Designing a minibinder for the iron donor protein CyaY

The starting design is a helical minibinder of 81 residues that lies across the strands of CyaY, an iron donor protein from a Deltaproteobacteria bacterium. Every structure and binding verdict here comes from computation rather than experiment.

Target sequence: MSMNEPQFRALVAAALSQIFEQLDALETDDLDPVLSDGVLTCSFEGGGTFVLSQQVPARELWLSANFTAWHFCWDDAQKSWTERDSKEPMAPLLSRLFAEKLKRPVRLTA

Starting binder: SEEAVLDALGRKQIAILDAAEADPDADEEETRRLIREVYDETKRRMGDGWSARSHELHGQLRFTADVAADNLFRRKRRRRQ

Two binder helices make the contacts. On helix 1, E3 forms a salt bridge with target R84, D7 and D18 hydrogen-bond to target H71 and T49 respectively, and I14 rests on target V51 and S64. On helix 3, L57 and L61 meet target W62, T64 and V67 cover target V39, and N71 hydrogen-bonds to target T41. Near the binder's tail, R75 and R78 pair with target D32, and R79 with target E45. Each mutant is compared with the baseline, the best design up to that point.

1. Taken as a whole, the D7K and R74A mutant may well bind far less tightly than the baseline, the prediction suggests. No reliable pose emerges. Binder R74 only grazes target V34, so reversing the charge beside target H71 is the likelier culprit.

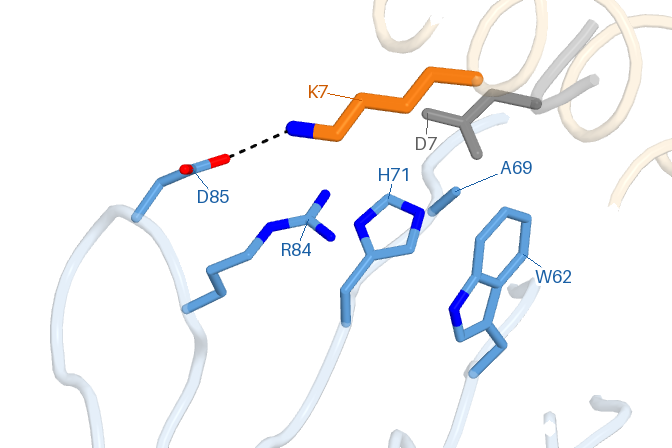
Binder D7K with target W62, H71 and R84, showing the old side chain in gray, the new one in orange and target residues in blue. Throughout, dashed lines are the polar contacts of just the one model drawn; some don't hold up in repeat predictions, and the text doesn't count them.

2. When you put D18E and Q60H into the binder, predicted affinity falls sharply. In the baseline, D18 bonds to target T49 and Q60 lies against target Q55 and P57. A longer acid or a rigid ring could disturb that fit, but the mutant's placement is too uncertain to tell.

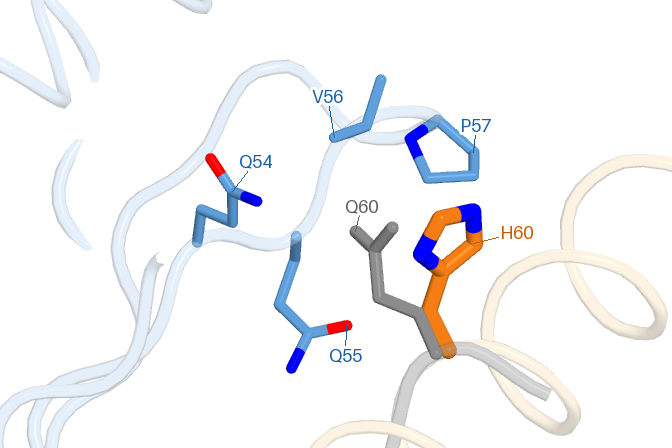
Binder Q60H with target Q55, V56 and P57.

3. With D7S and N71E, the complex is expected to form far less readily. There is no trustworthy pose, but serine may be too short to reach target H71, and glutamate brings a charge to where a neutral amide meets target V34 and T41.

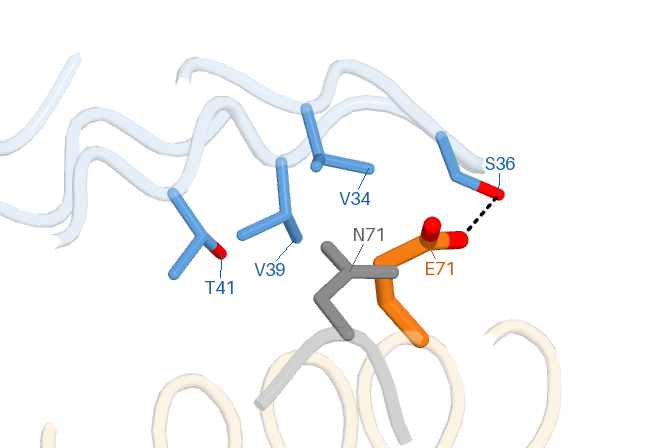
Binder N71E with target V34, S36 and T41.

4. The computed verdict on D7L, D18I and E56I is probably a much worse binder. Its docking is unresolved. The original acids touch target H71, T49 and P57 respectively, and hydrocarbon side chains cannot replace the hydrogen bonds to the first two.

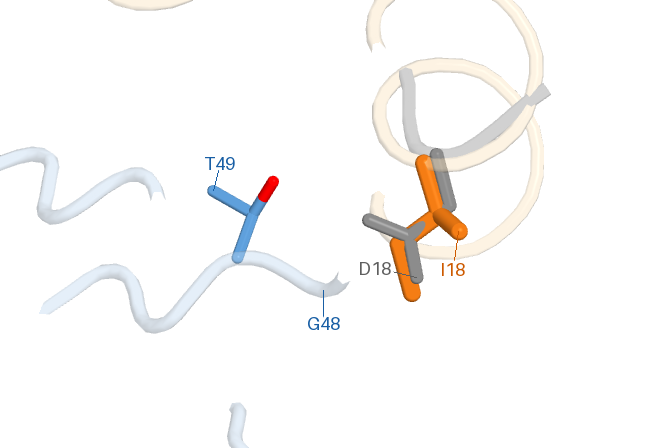
Binder D18I, laid onto the earlier design's pose, with target G48 and T49.

5. As modelled, the D7N and L57I mutant may well bind less tightly than the baseline. Binder N7 keeps the bond to target H71 but leaves target A69. Binder I57 adds contact with target Q55 while binder L61 loses it. Removing the charge at position 7 might matter, though neither change is isolated.

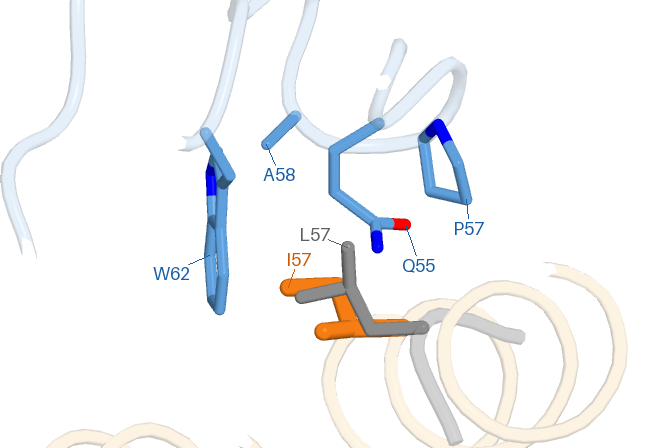
Binder L57I with target Q55, P57 and W62.

6. Put E3T, N71W and R75H into the binder, and computed affinity drops steeply. No dependable pose remains. The changes threaten the salt bridges from binder E3 to target R84 and from binder R75 to target D32, while tryptophan may be too bulky beside target T41.

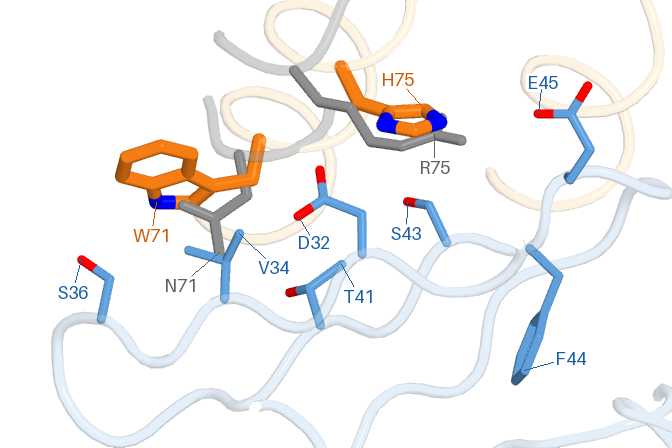
Binder N71W and R75H with target D32, V34, T41 and S43.

7. With Q60V and V67H, the modelled complex forms far less readily. Its geometry is uncertain, but valine may lack the reach of glutamine along target Q55 and P57, and histidine may crowd target S36 and V39.

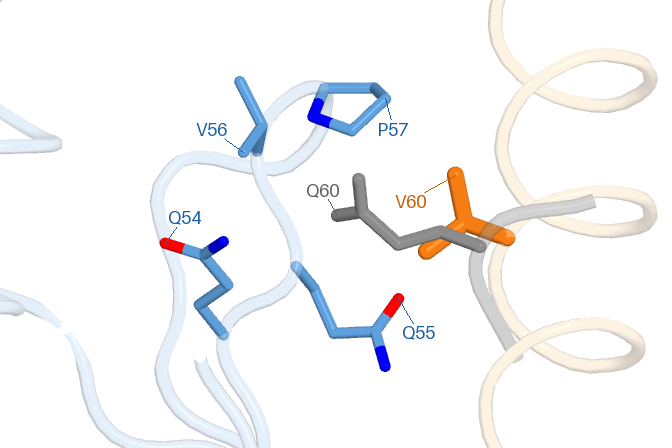
Binder Q60V with target Q55, V56 and P57.

8. For D18S, V67M and A68H, the prediction is probably a much weaker binder. Serine shortens the side chain that bonds to target T49, while the other changes add bulk facing target V39 and T41. Without a reliable pose, crowding is only a guess.

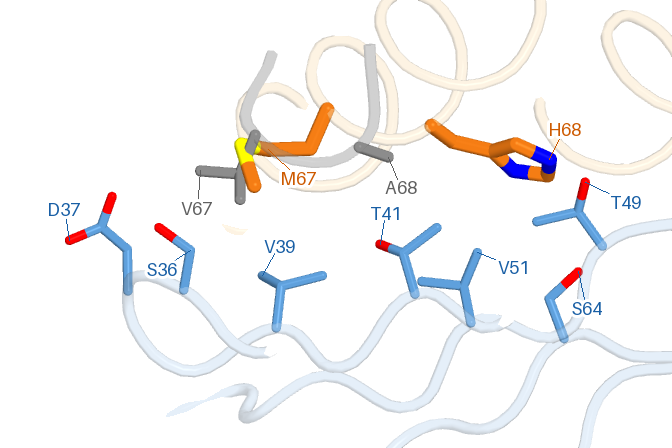
Binder V67M and A68H with target S36, V39 and T41.

9. Taken together, I14F and R74M may well leave predicted binding as tight as the baseline's. Binder F14 covers target V51 and S64 as isoleucine does, and M74 still only brushes target V34. Binder D18 loses its contact with target G48 and its bond to the target T49 side chain, while binder E21 gains a bond to the target G48 backbone, perhaps compensating. Neither change is kept.

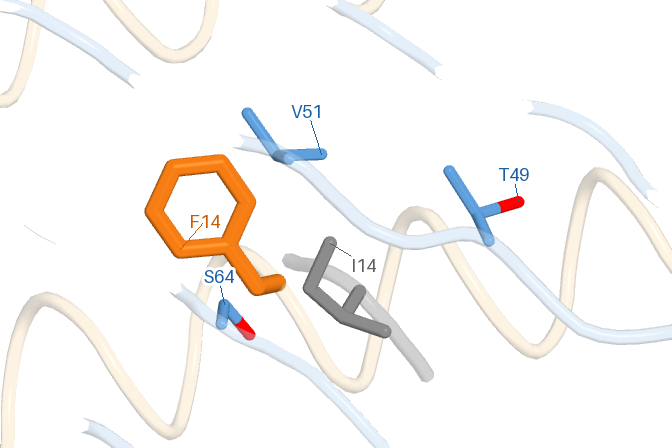
Binder I14F with target T49, V51 and S64.

10. When you introduce E3R, L57S and N71A, expected affinity falls a long way. The binder cannot be placed with confidence. Arginine could repel target R84, serine offers little nonpolar surface to target P57 and W62, and alanine's side chain cannot hydrogen-bond to target T41.

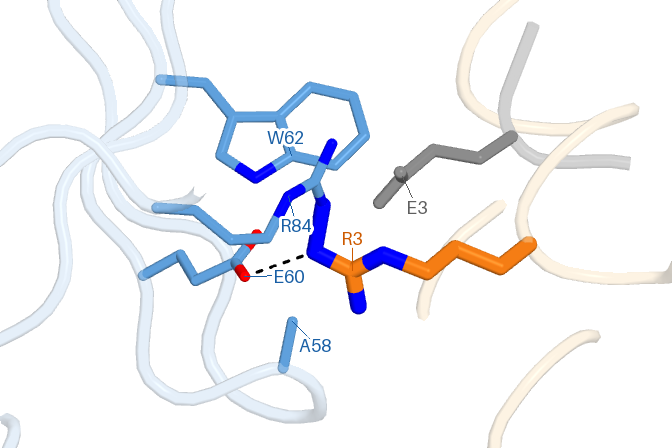
Binder E3R with target E60, W62 and R84.

11. After D18N and E56V, the complex is predicted to form far less readily. Binder V56 still touches target P57, and N18 still bonds to the target T49 backbone, but it loses that residue's side chain and target G48. Binder L61 also leaves target Q55. Mutant 9 tolerates the same losses at position 18, so the contacts do not fully explain the drop.

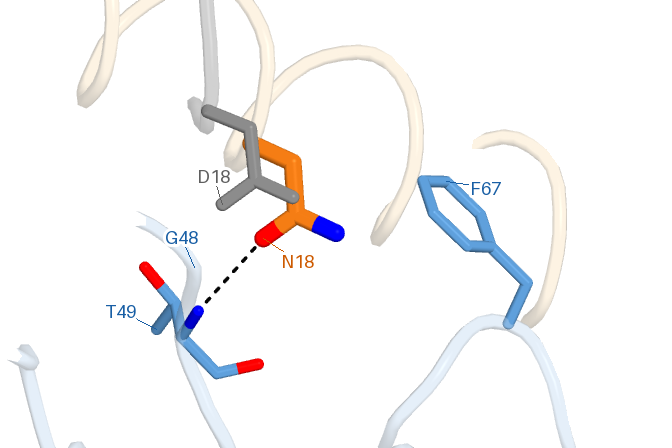
Binder D18N with target G48, T49 and F67.

12. The computed call on F63R and N71L is probably a worse binder. Binder R63 gives up the contact phenylalanine makes with target D37, despite their opposite charges. Binder L71 touches target V34 and S36 but loses the hydrogen bond to target T41. A new bond from binder R75 to target S43 apparently cannot make up the difference.

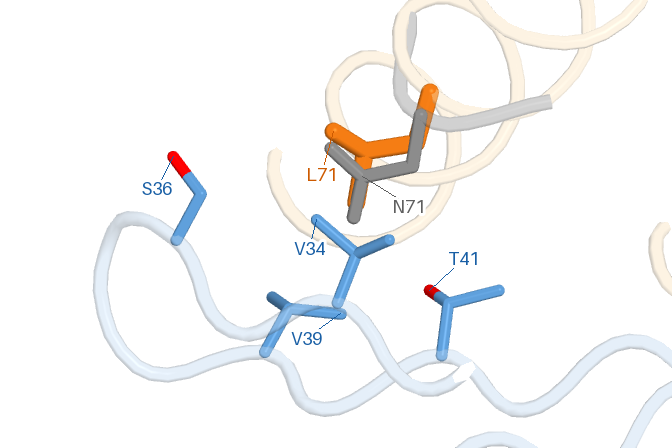
Binder N71L with target V34, S36 and T41.

13. As a pair, G10N and K12E may well tighten predicted binding. Glycine makes no lasting contact, whereas binder N10 reaches target W62, plausibly filling a gap. Binder L57 gains target Q55, and binder R11 leaves target F67. Position 12 stays off the interface, so N10 is the more visible explanation, though an unproven one. This mutant replaces the starting design as the baseline.

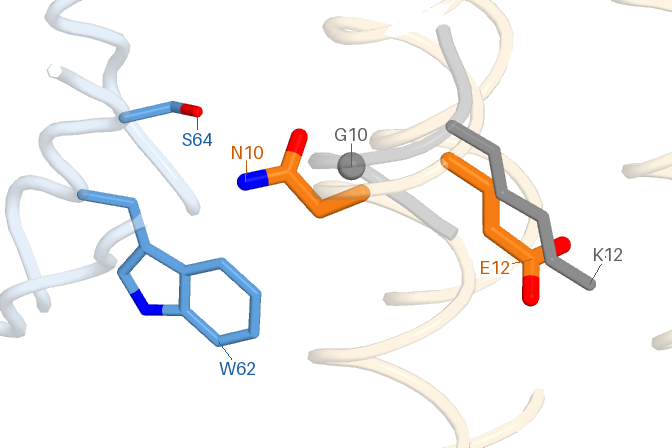
Binder G10N and K12E with target W62 and S64.

14. When you add D18E and L57I, predicted affinity holds. Binder E18 keeps the bond to the target T49 backbone and trades the side-chain bond for packing against target G48 and T49. Binder I57 has the same partners as leucine, hinting that D7N is the costlier change in mutant 5. The baseline stays.

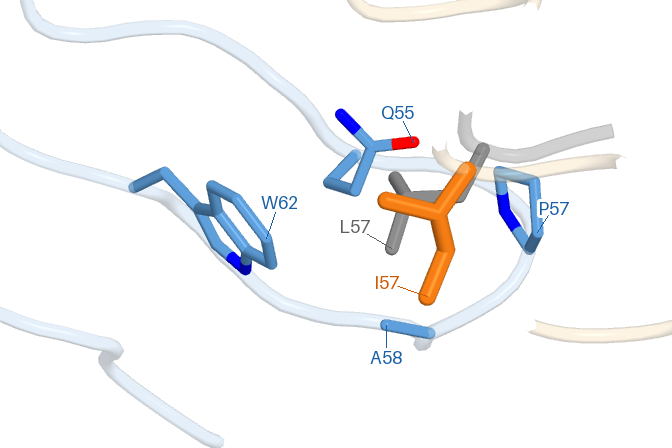
Binder L57I with target Q55, P57 and W62.

15. With Q13H, D18E and R62Y, the complex is expected to form more readily. Binder E18 again leans on target T49 and bonds to its backbone, while positions 13 and 62 have no consistent target contact before or after. The contacts leave the gain unexplained. All three changes join the baseline.

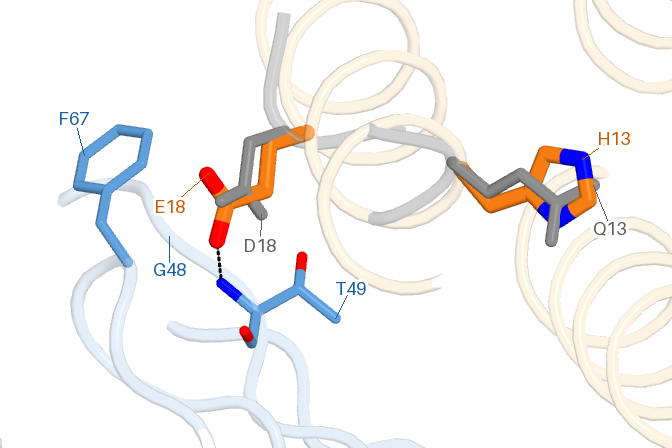
Binder D18E and Q13H with target G48, T49 and F67.

16. The prediction for E3R and N71P is probably a far worse binder. No convincing pose appears. Arginine removes the acid paired with target R84, while proline removes the amide bonded to target T41 and may distort helix 3.

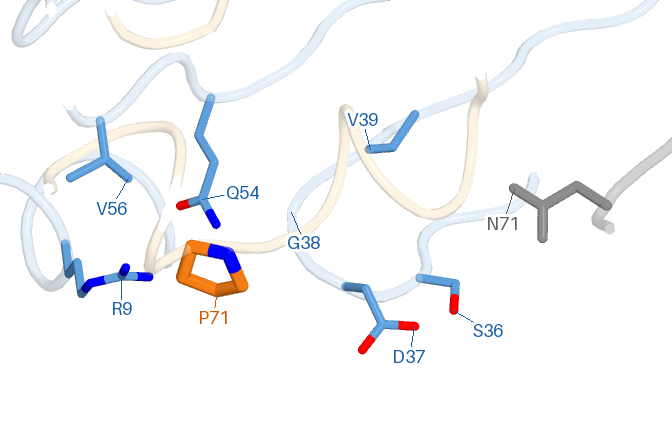
Binder N71P, laid onto the earlier design's pose, with target S36, D37 and V39.

17. Taken as a whole, the E18L and R79V mutant may well bind more tightly than the baseline in the model. Binder L18 leaves target T49 for target F67, an aromatic ring that suits a nonpolar partner. Binder E21 now bonds to the target G48 backbone, and binder N10 to target S64. These gains seem to outweigh the salt bridge to target E45 that position 79 loses. Both changes are kept.

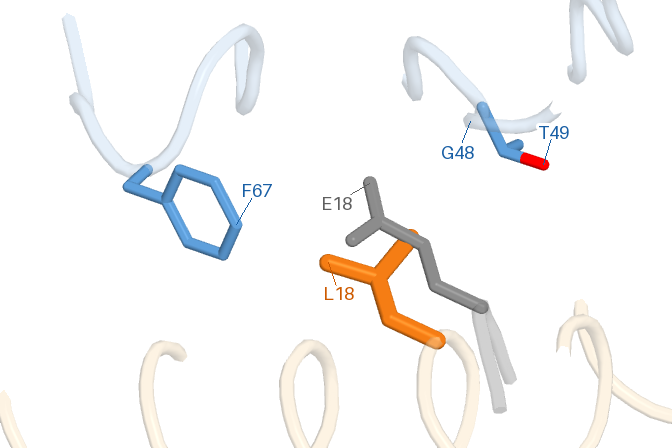
Binder E18L with target G48, T49 and F67.

Mutant 17 is the best design overall and is predicted to bind far better than the start. It carries G10N, K12E, Q13H, D18L, R62Y and R79V.

Final binder: SEEAVLDALNREHIAILLAAEADPDADEEETRRLIREVYDETKRRMGDGWSARSHELHGQLYFTADVAADNLFRRKRRVRQ

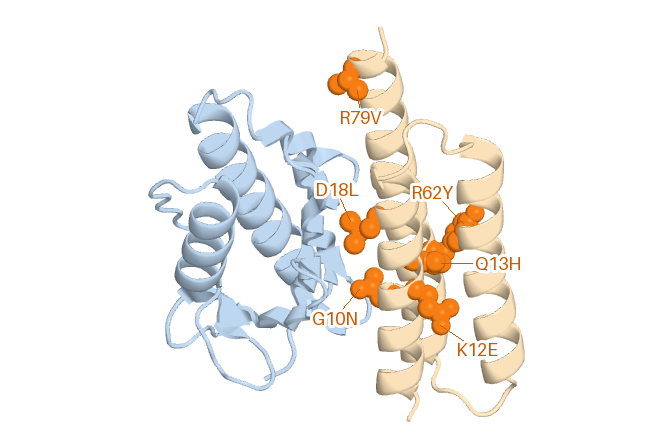
The final complex, with the target in pale blue, the binder in pale orange and side chains that differ from the start as orange spheres.

So what does CyaY want from a binder? Every mutant combines changes, so preferences at single positions are inferences. On helix 1, the predictions favor an acid at 3 facing target R84, aspartate at 7 for target H71, and asparagine at 10 against target W62 and S64. Position 14 suits a hydrophobic side chain over target V51. Position 18 accepts either an acid bonded to target T49 or leucine against target F67, with binder E21 then supplying the hydrogen bonds to target G48 and T49.

On helix 3, the predictions favor aliphatic side chains at 57 and 61 against target W62, glutamine at 60 along target Q55 and P57, phenylalanine at 63 by target D37, and compact residues at 64 and 67 over target V39. Asparagine at 71 serves target T41, and arginines at 75 and 78 pair with target D32, while the one at 79 appears dispensable. They disfavor a positive charge at 3, extra bulk around 67, and above all replacing binder D7 or N71: every mutant that alters either is predicted to bind more weakly.